A nanobody against a PqqD family protein

The starting design was a nanobody of 116 residues, modelled with all three of its CDR loops against a largely helical face of a PqqD family protein from a Nitrososphaerota archaeon. Every structure and binding effect described here came from calculation, and none was measured at the bench.

The target, possibly one domain of the protein: MSVGADYQLSAASSKVALSSRHVKVREEKRGTVIFDTLNEKVYTINETGASILKLLLSGNTLDGTARILAQDYNSDEAAVRSDVIQFVDELAARSLVDKVPAT

The starting nanobody: QVQLVESGGGLVQPGGRLRLSCAASGFAFFLADMQWYRQSPGTERELVAAIRASGGNTDYGDSVKGRFTISRDNAKTTVYLEMNSLKPEDTATYYCSAELFIRTYWGRGTQVTVSS

A model of the two together, with the target as the first chain:
């Protein structure tokens, strides 16, 4: 991987894990709720966000997840990848997930 | 870079019809739940209609059931609100909203005025 591209590819080739045992994910009728039981915070995500999170937590990389979604919806992979990366970054900023190496 | 641009508002007589459009860009539209909200001066913003990304299930505020219809066109990245049997009480600014994952985005709104 090249220097600038290494950073971007490394981020997109990352996997995702919940930040700690205090973060719980529960499926609800209209989406998924993420509980941060340590800080007593509750977040909601829509059904497609829940599907993406499920793919990520099952071991897919950010790139792999974006590819699956783009294929399933016959849409632009680059646009989907950008949205998936932003989603993961927003979860990470809230200390809900960590990016972890694929290897 | 996310944009939601509403159009189709205007002045209409009681009993009339209007069709609102919300053109979306800057995000994966097919993954977002889309809504229409409205607000009159001095009131809180209220949900008018919603349409889910998956399955296309719809939901409506009680005051508009049977008169308004929400729909989406994923190919045109556009959500619509068909408004029939309009009443003076429907006068408001109508806002398009998108829920994508954990974020909510809002348009600038379009004015609907129902007056004789």

Numbering runs sequentially along each chain, without an antibody scheme. In CDR1, Phe30 and Leu31 lay against the target's Tyr73. In CDR2, Arg52 and Ser54 reached the target's Glu47. In CDR3, Phe101 sat among the target's Thr48, Gly49, Ile52, Asp83 and Phe87, its backbone hydrogen-bonded to the target's Asn46. Ile102 covered a neighboring, largely hydrophobic patch, and Arg103 paired with the target's Glu90. Each variant was made from the template, meaning the best design so far, and compared with it.

1. With asparagine in place of Asp33, glycine in place of Leu100 and alanine in place of Arg103, predicted binding was weaker. Gly100 made a backbone hydrogen bond to the target's Asn46, but Ala103 could not keep the salt bridge to the target's Glu90, and the pose shifted. The lost charge pair was a plausible cause, though three mutations shared the result.

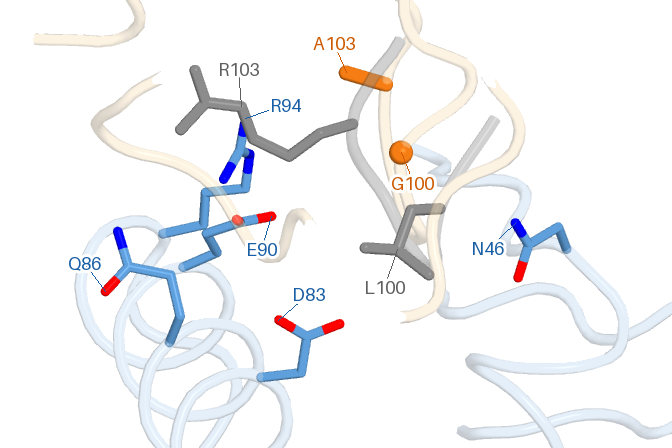
Alanine in place of Arg103 and glycine in place of Leu100 near the target's Asn46 and Glu90, with old side chains gray, new ones orange and target residues blue. The close-ups each come from a single predicted structure, whose polar contacts are dashed; a bond that most other predictions lack is treated as absent in the text.

2. Glutamate in place of Leu31 was computed to be unfavorable. The backbone still bonded to the target's Asn46 and Thr48, but the side chain left the target's Tyr73 and brought a negative charge close to its Asp83. Repulsion and lost hydrophobic contact probably both counted.

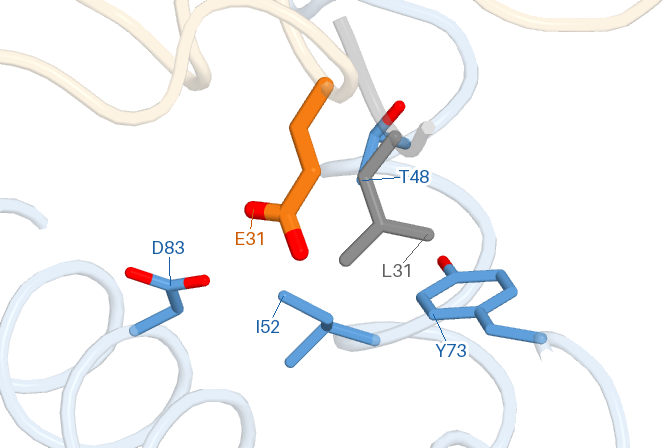
Glutamate in place of Leu31, with the target's Thr48, Tyr73 and Asp83.

3. The calculation strongly disfavored tryptophan in place of Arg52, asparagine in place of Leu100 and lysine in place of Arg103. Both arginines had formed salt bridges, to the target's Glu47 and Glu90 respectively. The variant could not be placed reliably on the target, so there were no new contacts to interpret.

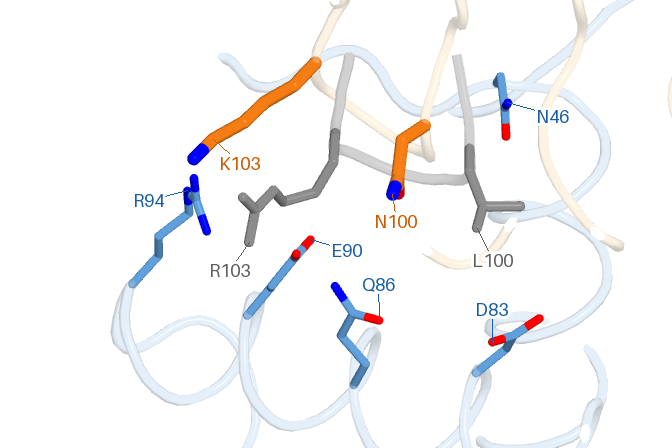
Lysine in place of Arg103 and asparagine in place of Leu100, with the target's Asp83 and Glu90.

4. Glycine in place of Leu31 weakened predicted binding. Again the backbone hydrogen bonds survived, while the packing against the target's Thr48 and Tyr73 disappeared. This single mutation suggested that the leucine side chain contributed in its own right.

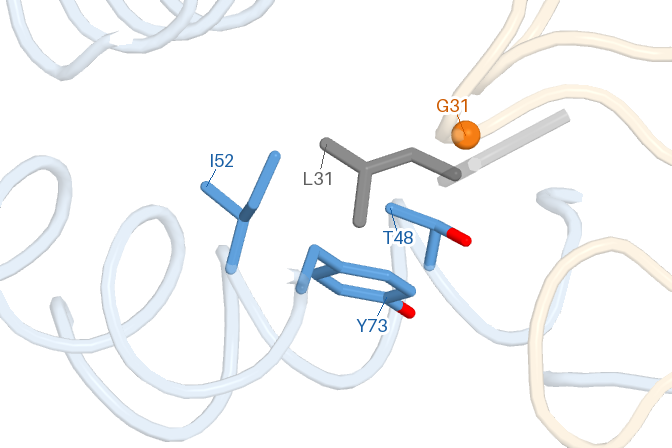
Glycine in place of Leu31, with the target's Thr48, Ile52 and Tyr73.

5. Predicted binding was much weaker with lysine in place of Arg52, alanine in place of Arg103 and isoleucine in place of Tyr105. Lysine kept the salt bridge to the target's Glu47 but lost the contact with its Arg30. Neither new CDR3 residue held on to the target, and the pose moved. Both variants carrying Ala103 had now shifted, hinting that the bridge to the target's Glu90 helped seat the nanobody.

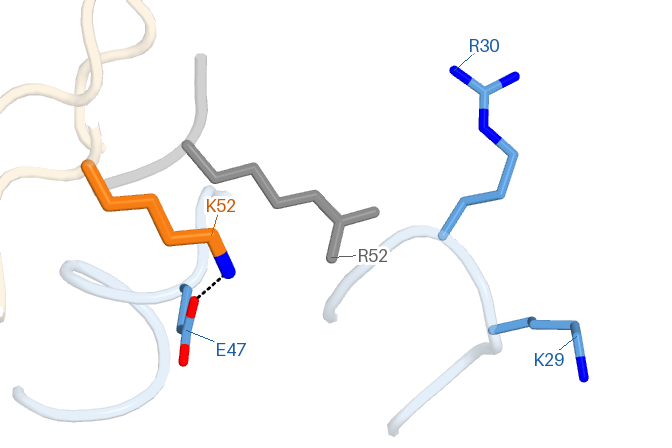
Lysine in place of Arg52, with the target's Arg30 and Glu47.

6. Threonine in place of Asp33, tyrosine in place of Leu100 and arginine in place of Ile102 were computed to be highly unfavorable, and no trustworthy pose emerged. Ile102 had packed against the target's Tyr43, Ile45, Phe87, Glu90 and Arg94. A charged side chain would seem ill suited to so hydrophobic a spot, but that mutation was never tested alone.

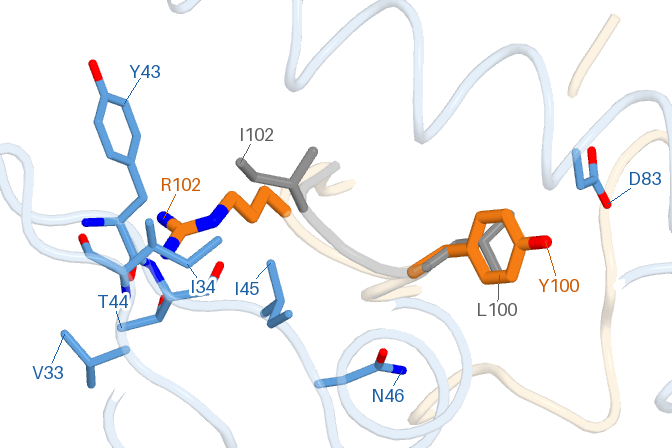
Arginine in place of Ile102 and tyrosine in place of Leu100, overlaid on the template's pose near the target's Tyr43, Ile45 and Asp83.

7. Glycine in place of Phe101 was disfavored by the calculation. The main chain stayed bonded to the target's Asn46, but the pocket lined by its Gly49, Ile52, Asp83 and Phe87 lost the ring that had filled it. The binder's Ile102 also came away from the target's Phe87. Backbone bonds apparently could not make up for an empty pocket.

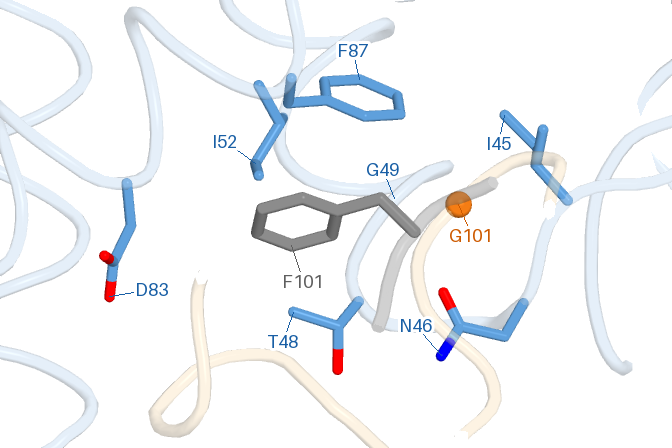
Glycine in place of Phe101, with the target's Asn46, Ile52, Asp83 and Phe87.

8. Serine in place of Arg52, aspartate in place of Leu100 and glutamine in place of Phe101 made predicted binding far weaker. The model could not settle on a pose, leaving any explanation tentative. The mutations removed a salt-bridging residue and the pocket's ring, and put an acid at a position that had been near the target's Asp83.

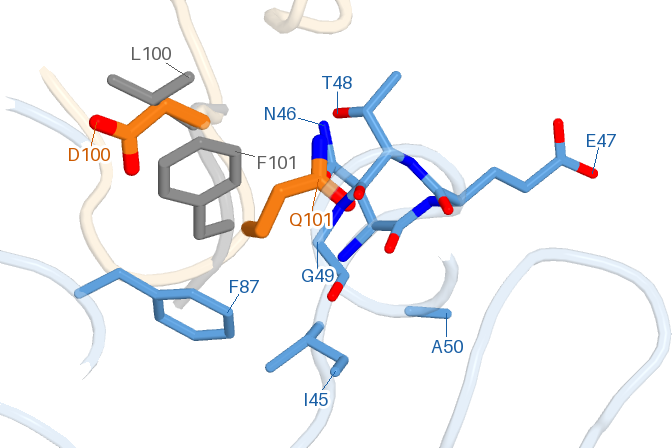
Glutamine in place of Phe101 and aspartate in place of Leu100, superimposed on the template's pose near the target's Asn46, Gly49 and Phe87.

9. Threonine in place of Leu31, with glutamine in place of Tyr105, was computed to be unfavorable. The shorter threonine touched the target's Thr48 but no longer its Tyr73, and Gln105 gave up a marginal contact with the target's Gln86. The binder's Arg52 also lost its salt bridge. The result was consistent with position 31 needing hydrophobic reach, without isolating that effect.

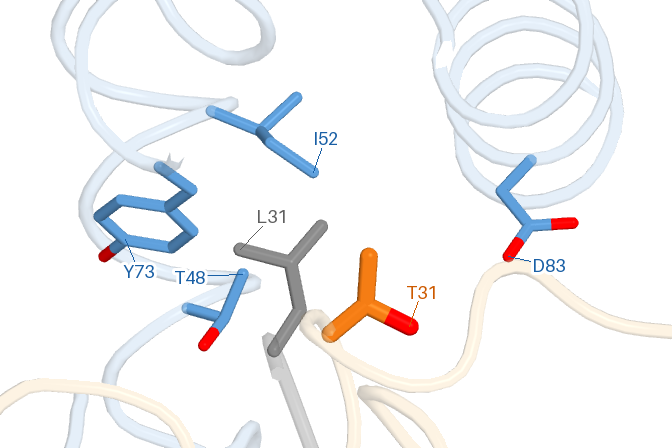
Threonine in place of Leu31, with the target's Thr48 and Tyr73.

10. With histidine in place of Phe101, predicted binding was stronger, and this variant became the template. The imidazole kept the phenyl ring's packing partners and added hydrogen bonds to the target's Asp83 and the backbone of its Gly49. The pocket was partly polar, and a ring able to fill it while satisfying those groups probably suited it better.

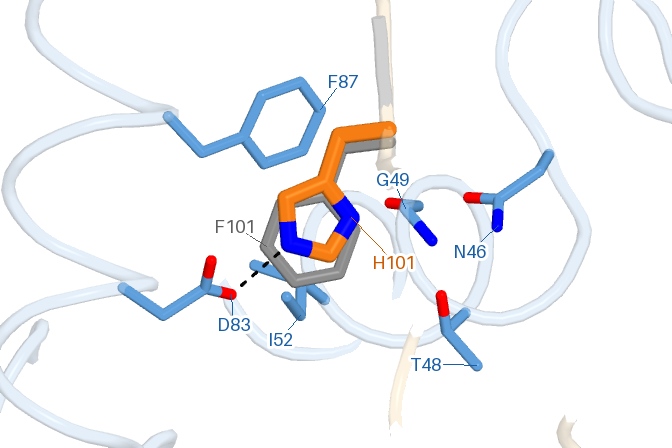
Histidine in place of Phe101, with the target's Gly49, Ile52, Asp83 and Phe87.

11. The calculation favored phenylalanine in place of Glu99 together with histidine in place of Leu100, and both were carried forward. Glu99 had offered only a backbone hydrogen bond to the target's Asn46; Phe99 kept it and lay along the target's Thr44, Ile45 and Asn46. His100 hydrogen-bonded to the target's Asp83, which leucine had merely grazed. Either addition could have helped, even though His101 lost its contacts with the target's Thr48 and Gly49.

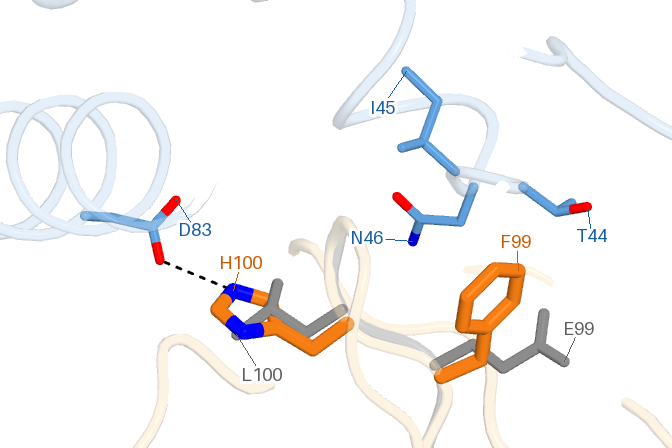
Phenylalanine in place of Glu99 and histidine in place of Leu100, with the target's Thr44, Ile45, Asn46 and Asp83.

12. Threonine in place of Phe30 and isoleucine in place of Leu31 left predicted binding much weaker. Phe30 had rested on the target's Tyr73, Ser75 and Val80, whereas threonine made only a hydrogen bond to that serine. Ile31 kept most of leucine's contacts but not the one with the target's Asp83. Losing the ring looked the larger change, although the two were not separated.

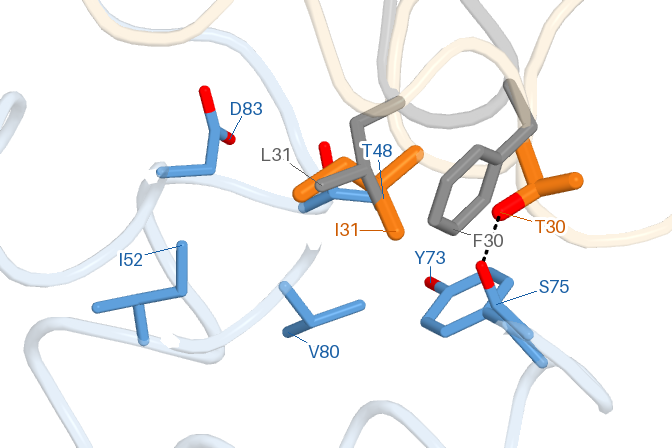
Threonine in place of Phe30 and isoleucine in place of Leu31, with the target's Tyr73, Ser75, Val80 and Asp83.

13. Glutamine in place of Ser54, combined with glycine in place of His101, was disfavored by the calculation. Gln54 gained packing on the target's Tyr73, but glycine vacated the pocket and gave up the hydrogen bond to the target's Asp83. As with the earlier glycine here, the missing ring was the likely cost.

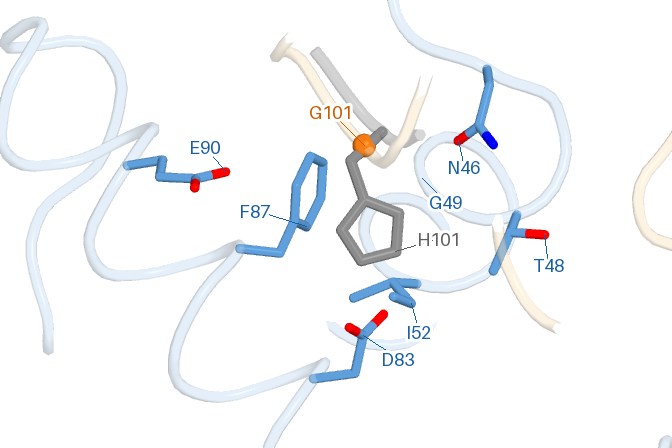
Glycine in place of His101, with the target's Ile52, Asp83 and Phe87.

14. Methionine in place of Phe99 was computed to be unfavorable. It touched the same target residues, Thr44, Ile45 and Asn46, so the local contacts did not explain the difference. Elsewhere, the binder's Phe30 left the target's Tyr73 as Ser54 moved onto it. A rigid, flat ring may simply have covered this strand better than a flexible chain.

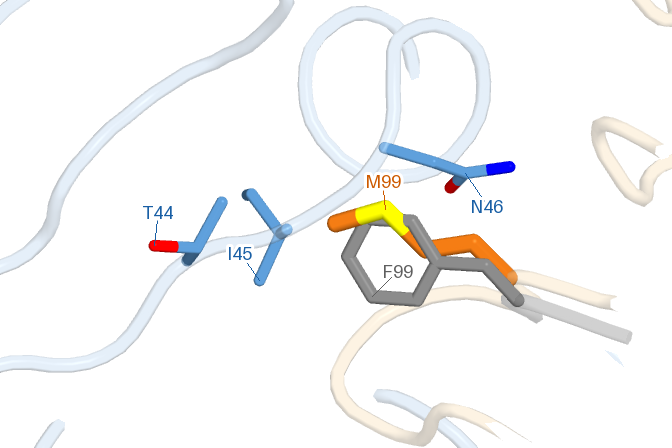
Methionine in place of Phe99, with the target's Thr44, Ile45 and Asn46.

15. Predicted binding weakened with arginine in place of Phe30, alanine in place of Ser54 and aspartate in place of Gly55. The new arginine touched the target's Ser75 but neither its Tyr73 nor its Val80. Ala54 packed against the target's Glu47, and Asp55 found no lasting partner. Lost hydrophobic packing at position 30 was again the natural suspect.

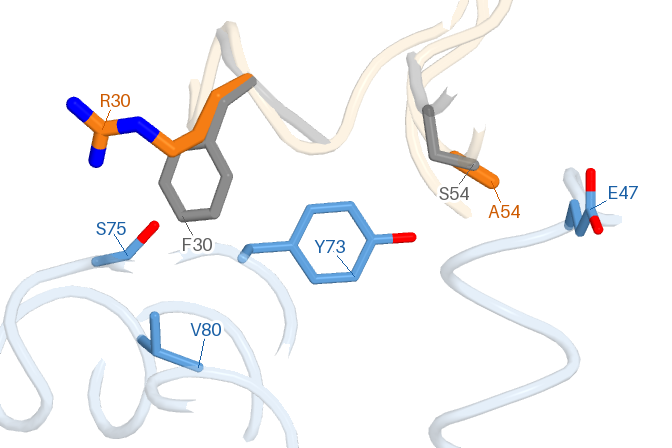
Arginine in place of Phe30 and alanine in place of Ser54, with the target's Glu47, Tyr73, Ser75 and Val80.

16. Tryptophan in place of both Phe30 and His101 was strongly disfavored by the calculation. Trp30 kept the target's Tyr73 and Val80 but lost its Ser75. Trp101 occupied the pocket without hydrogen-bonding to the target's Asp83, and neighboring His100 lost its bond to that aspartate too. The bulkier rings may have disturbed a close fit, but their separate effects were unknown.

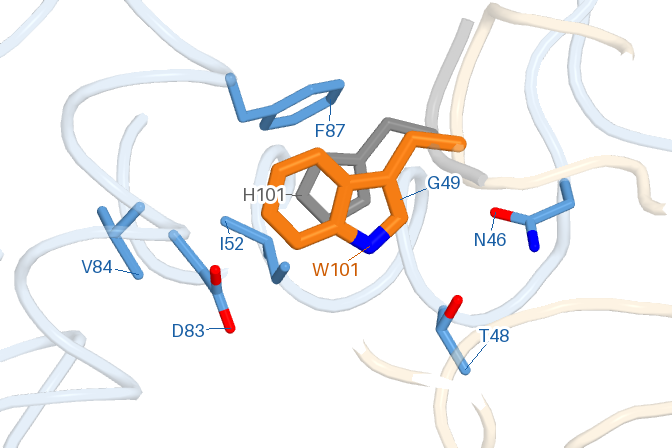
Tryptophan in place of His101, with the target's Gly49, Ile52, Asp83 and Phe87.

17. Phenylalanine in place of Leu31, tyrosine in place of Arg52 and alanine in place of Ser54 left predicted binding about the same, so the template stayed. Phe31 reached further, to the target's Ile52 and Val80, but the binder's Phe30 came off the target's Tyr73 and Ser75. Tyr52 traded the salt bridge with the target's Glu47 for packing on its Arg30, while Ala54 lay against that glutamate. Gains and losses may have cancelled.

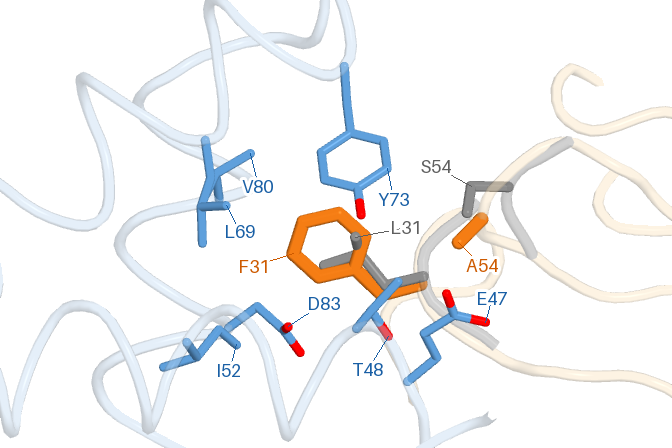
Phenylalanine in place of Leu31 and alanine in place of Ser54, with the target's Glu47, Ile52, Tyr73 and Val80.

18. Glycine in place of Ala28 and threonine in place of Ser54 were computed to be roughly neutral, and neither was kept. Thr54 hydrogen-bonded to the target's Glu47 and packed on its Tyr73. Against that, Gly28 scarcely reached the target's Asp83, where alanine had packed, and the binder's Phe30 slid from the target's Tyr73 to its Ala79.

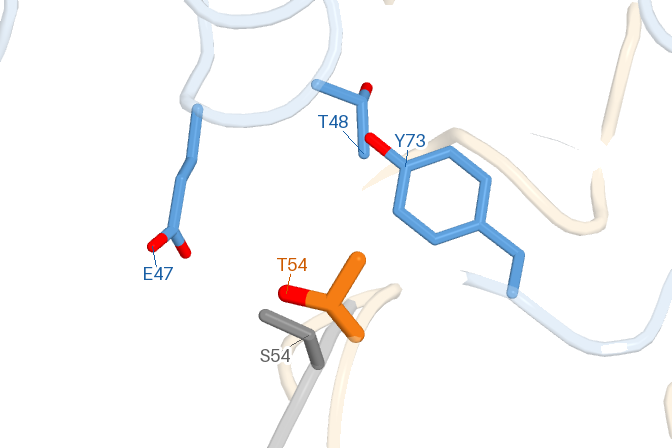
Threonine in place of Ser54, with the target's Glu47, Thr48 and Tyr73.

19. With tyrosine in place of Arg52, alanine in place of Ser54 and aspartate in place of Gly55, predicted binding was stronger, and all three were kept. Tyr52 gave up the salt bridge to the target's Glu47 and packed on its Arg30, Ala54 rested on that glutamate, and Asp55 formed a new salt bridge with the target's Arg30. His101 also regained its contacts with the target's Thr48 and Gly49. Asp55 had found no partner in variant 15, which retained Arg52, so its bridge may have depended on the tyrosine beside it.

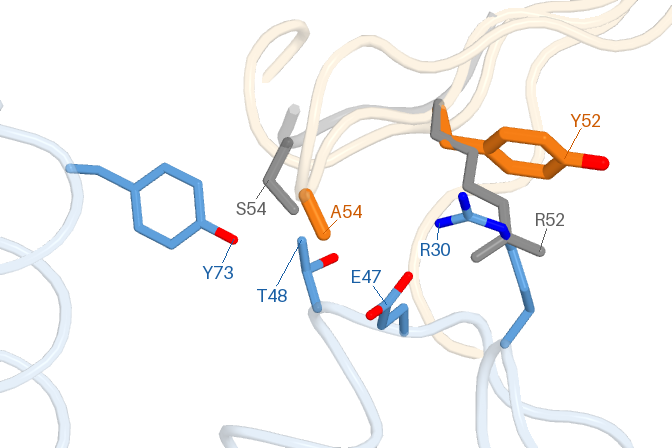
Alanine in place of Ser54 and tyrosine in place of Arg52, with the target's Arg30 and Glu47.

That variant was the best overall, with a confidently modelled interface and much stronger predicted binding than the starting design. It differed from the start at Tyr52, Ala54, Asp55, Phe99, His100 and His101.

The final nanobody: QVQLVESGGGLVQPGGRLRLSCAASGFAFFLADMQWYRQSPGTERELVAAIYAADGNTDYGDSVKGRFTISRDNAKTTVYLEMNSLKPEDTATYYCSAFHHIRTYWGRGTQVTVSS

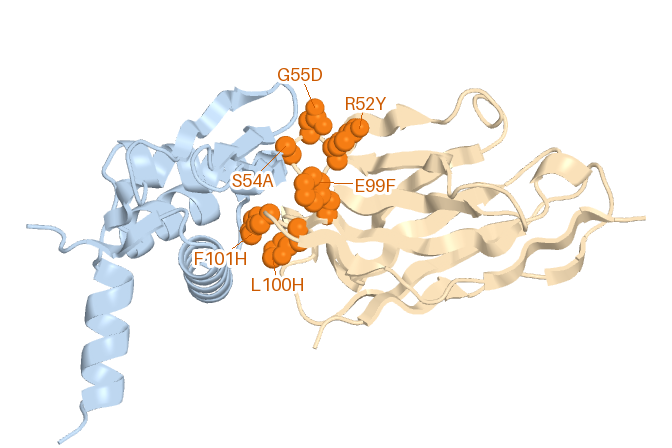
The whole final complex, with the target pale blue, the binder pale orange and side chains that differ from the start as orange spheres.

What the predictions favored against this target centered on CDR3. Binder position 101 did best with a compact ring that filled the pocket by the target's Ile52 and Phe87 and hydrogen-bonded to its Asp83. Beside it, the favored design had an aromatic ring at 99 along the target's strand, a second hydrogen-bonding histidine at 100, and backbone bonds to the target's Asn46. Hydrophobic Ile102 and positively charged Arg103, facing the target's Glu90, stayed throughout, although they were changed only alongside other mutations.

In CDR1, the predictions favored phenylalanine at 30 and a sizeable hydrophobic residue at 31, both against the target's Tyr73. In CDR2, they favored a combination: tyrosine at 52 and aspartate at 55 on the target's Arg30, with a small alanine at 54 over its Glu47. They argued against glycine at 31 or 101, an acid at 31 beside the target's Asp83, and methionine at 99. Less certainly, they also argued against polar residues at 30, tryptophans at 30 and 101 together, and giving up the salt bridge to the target's Glu90.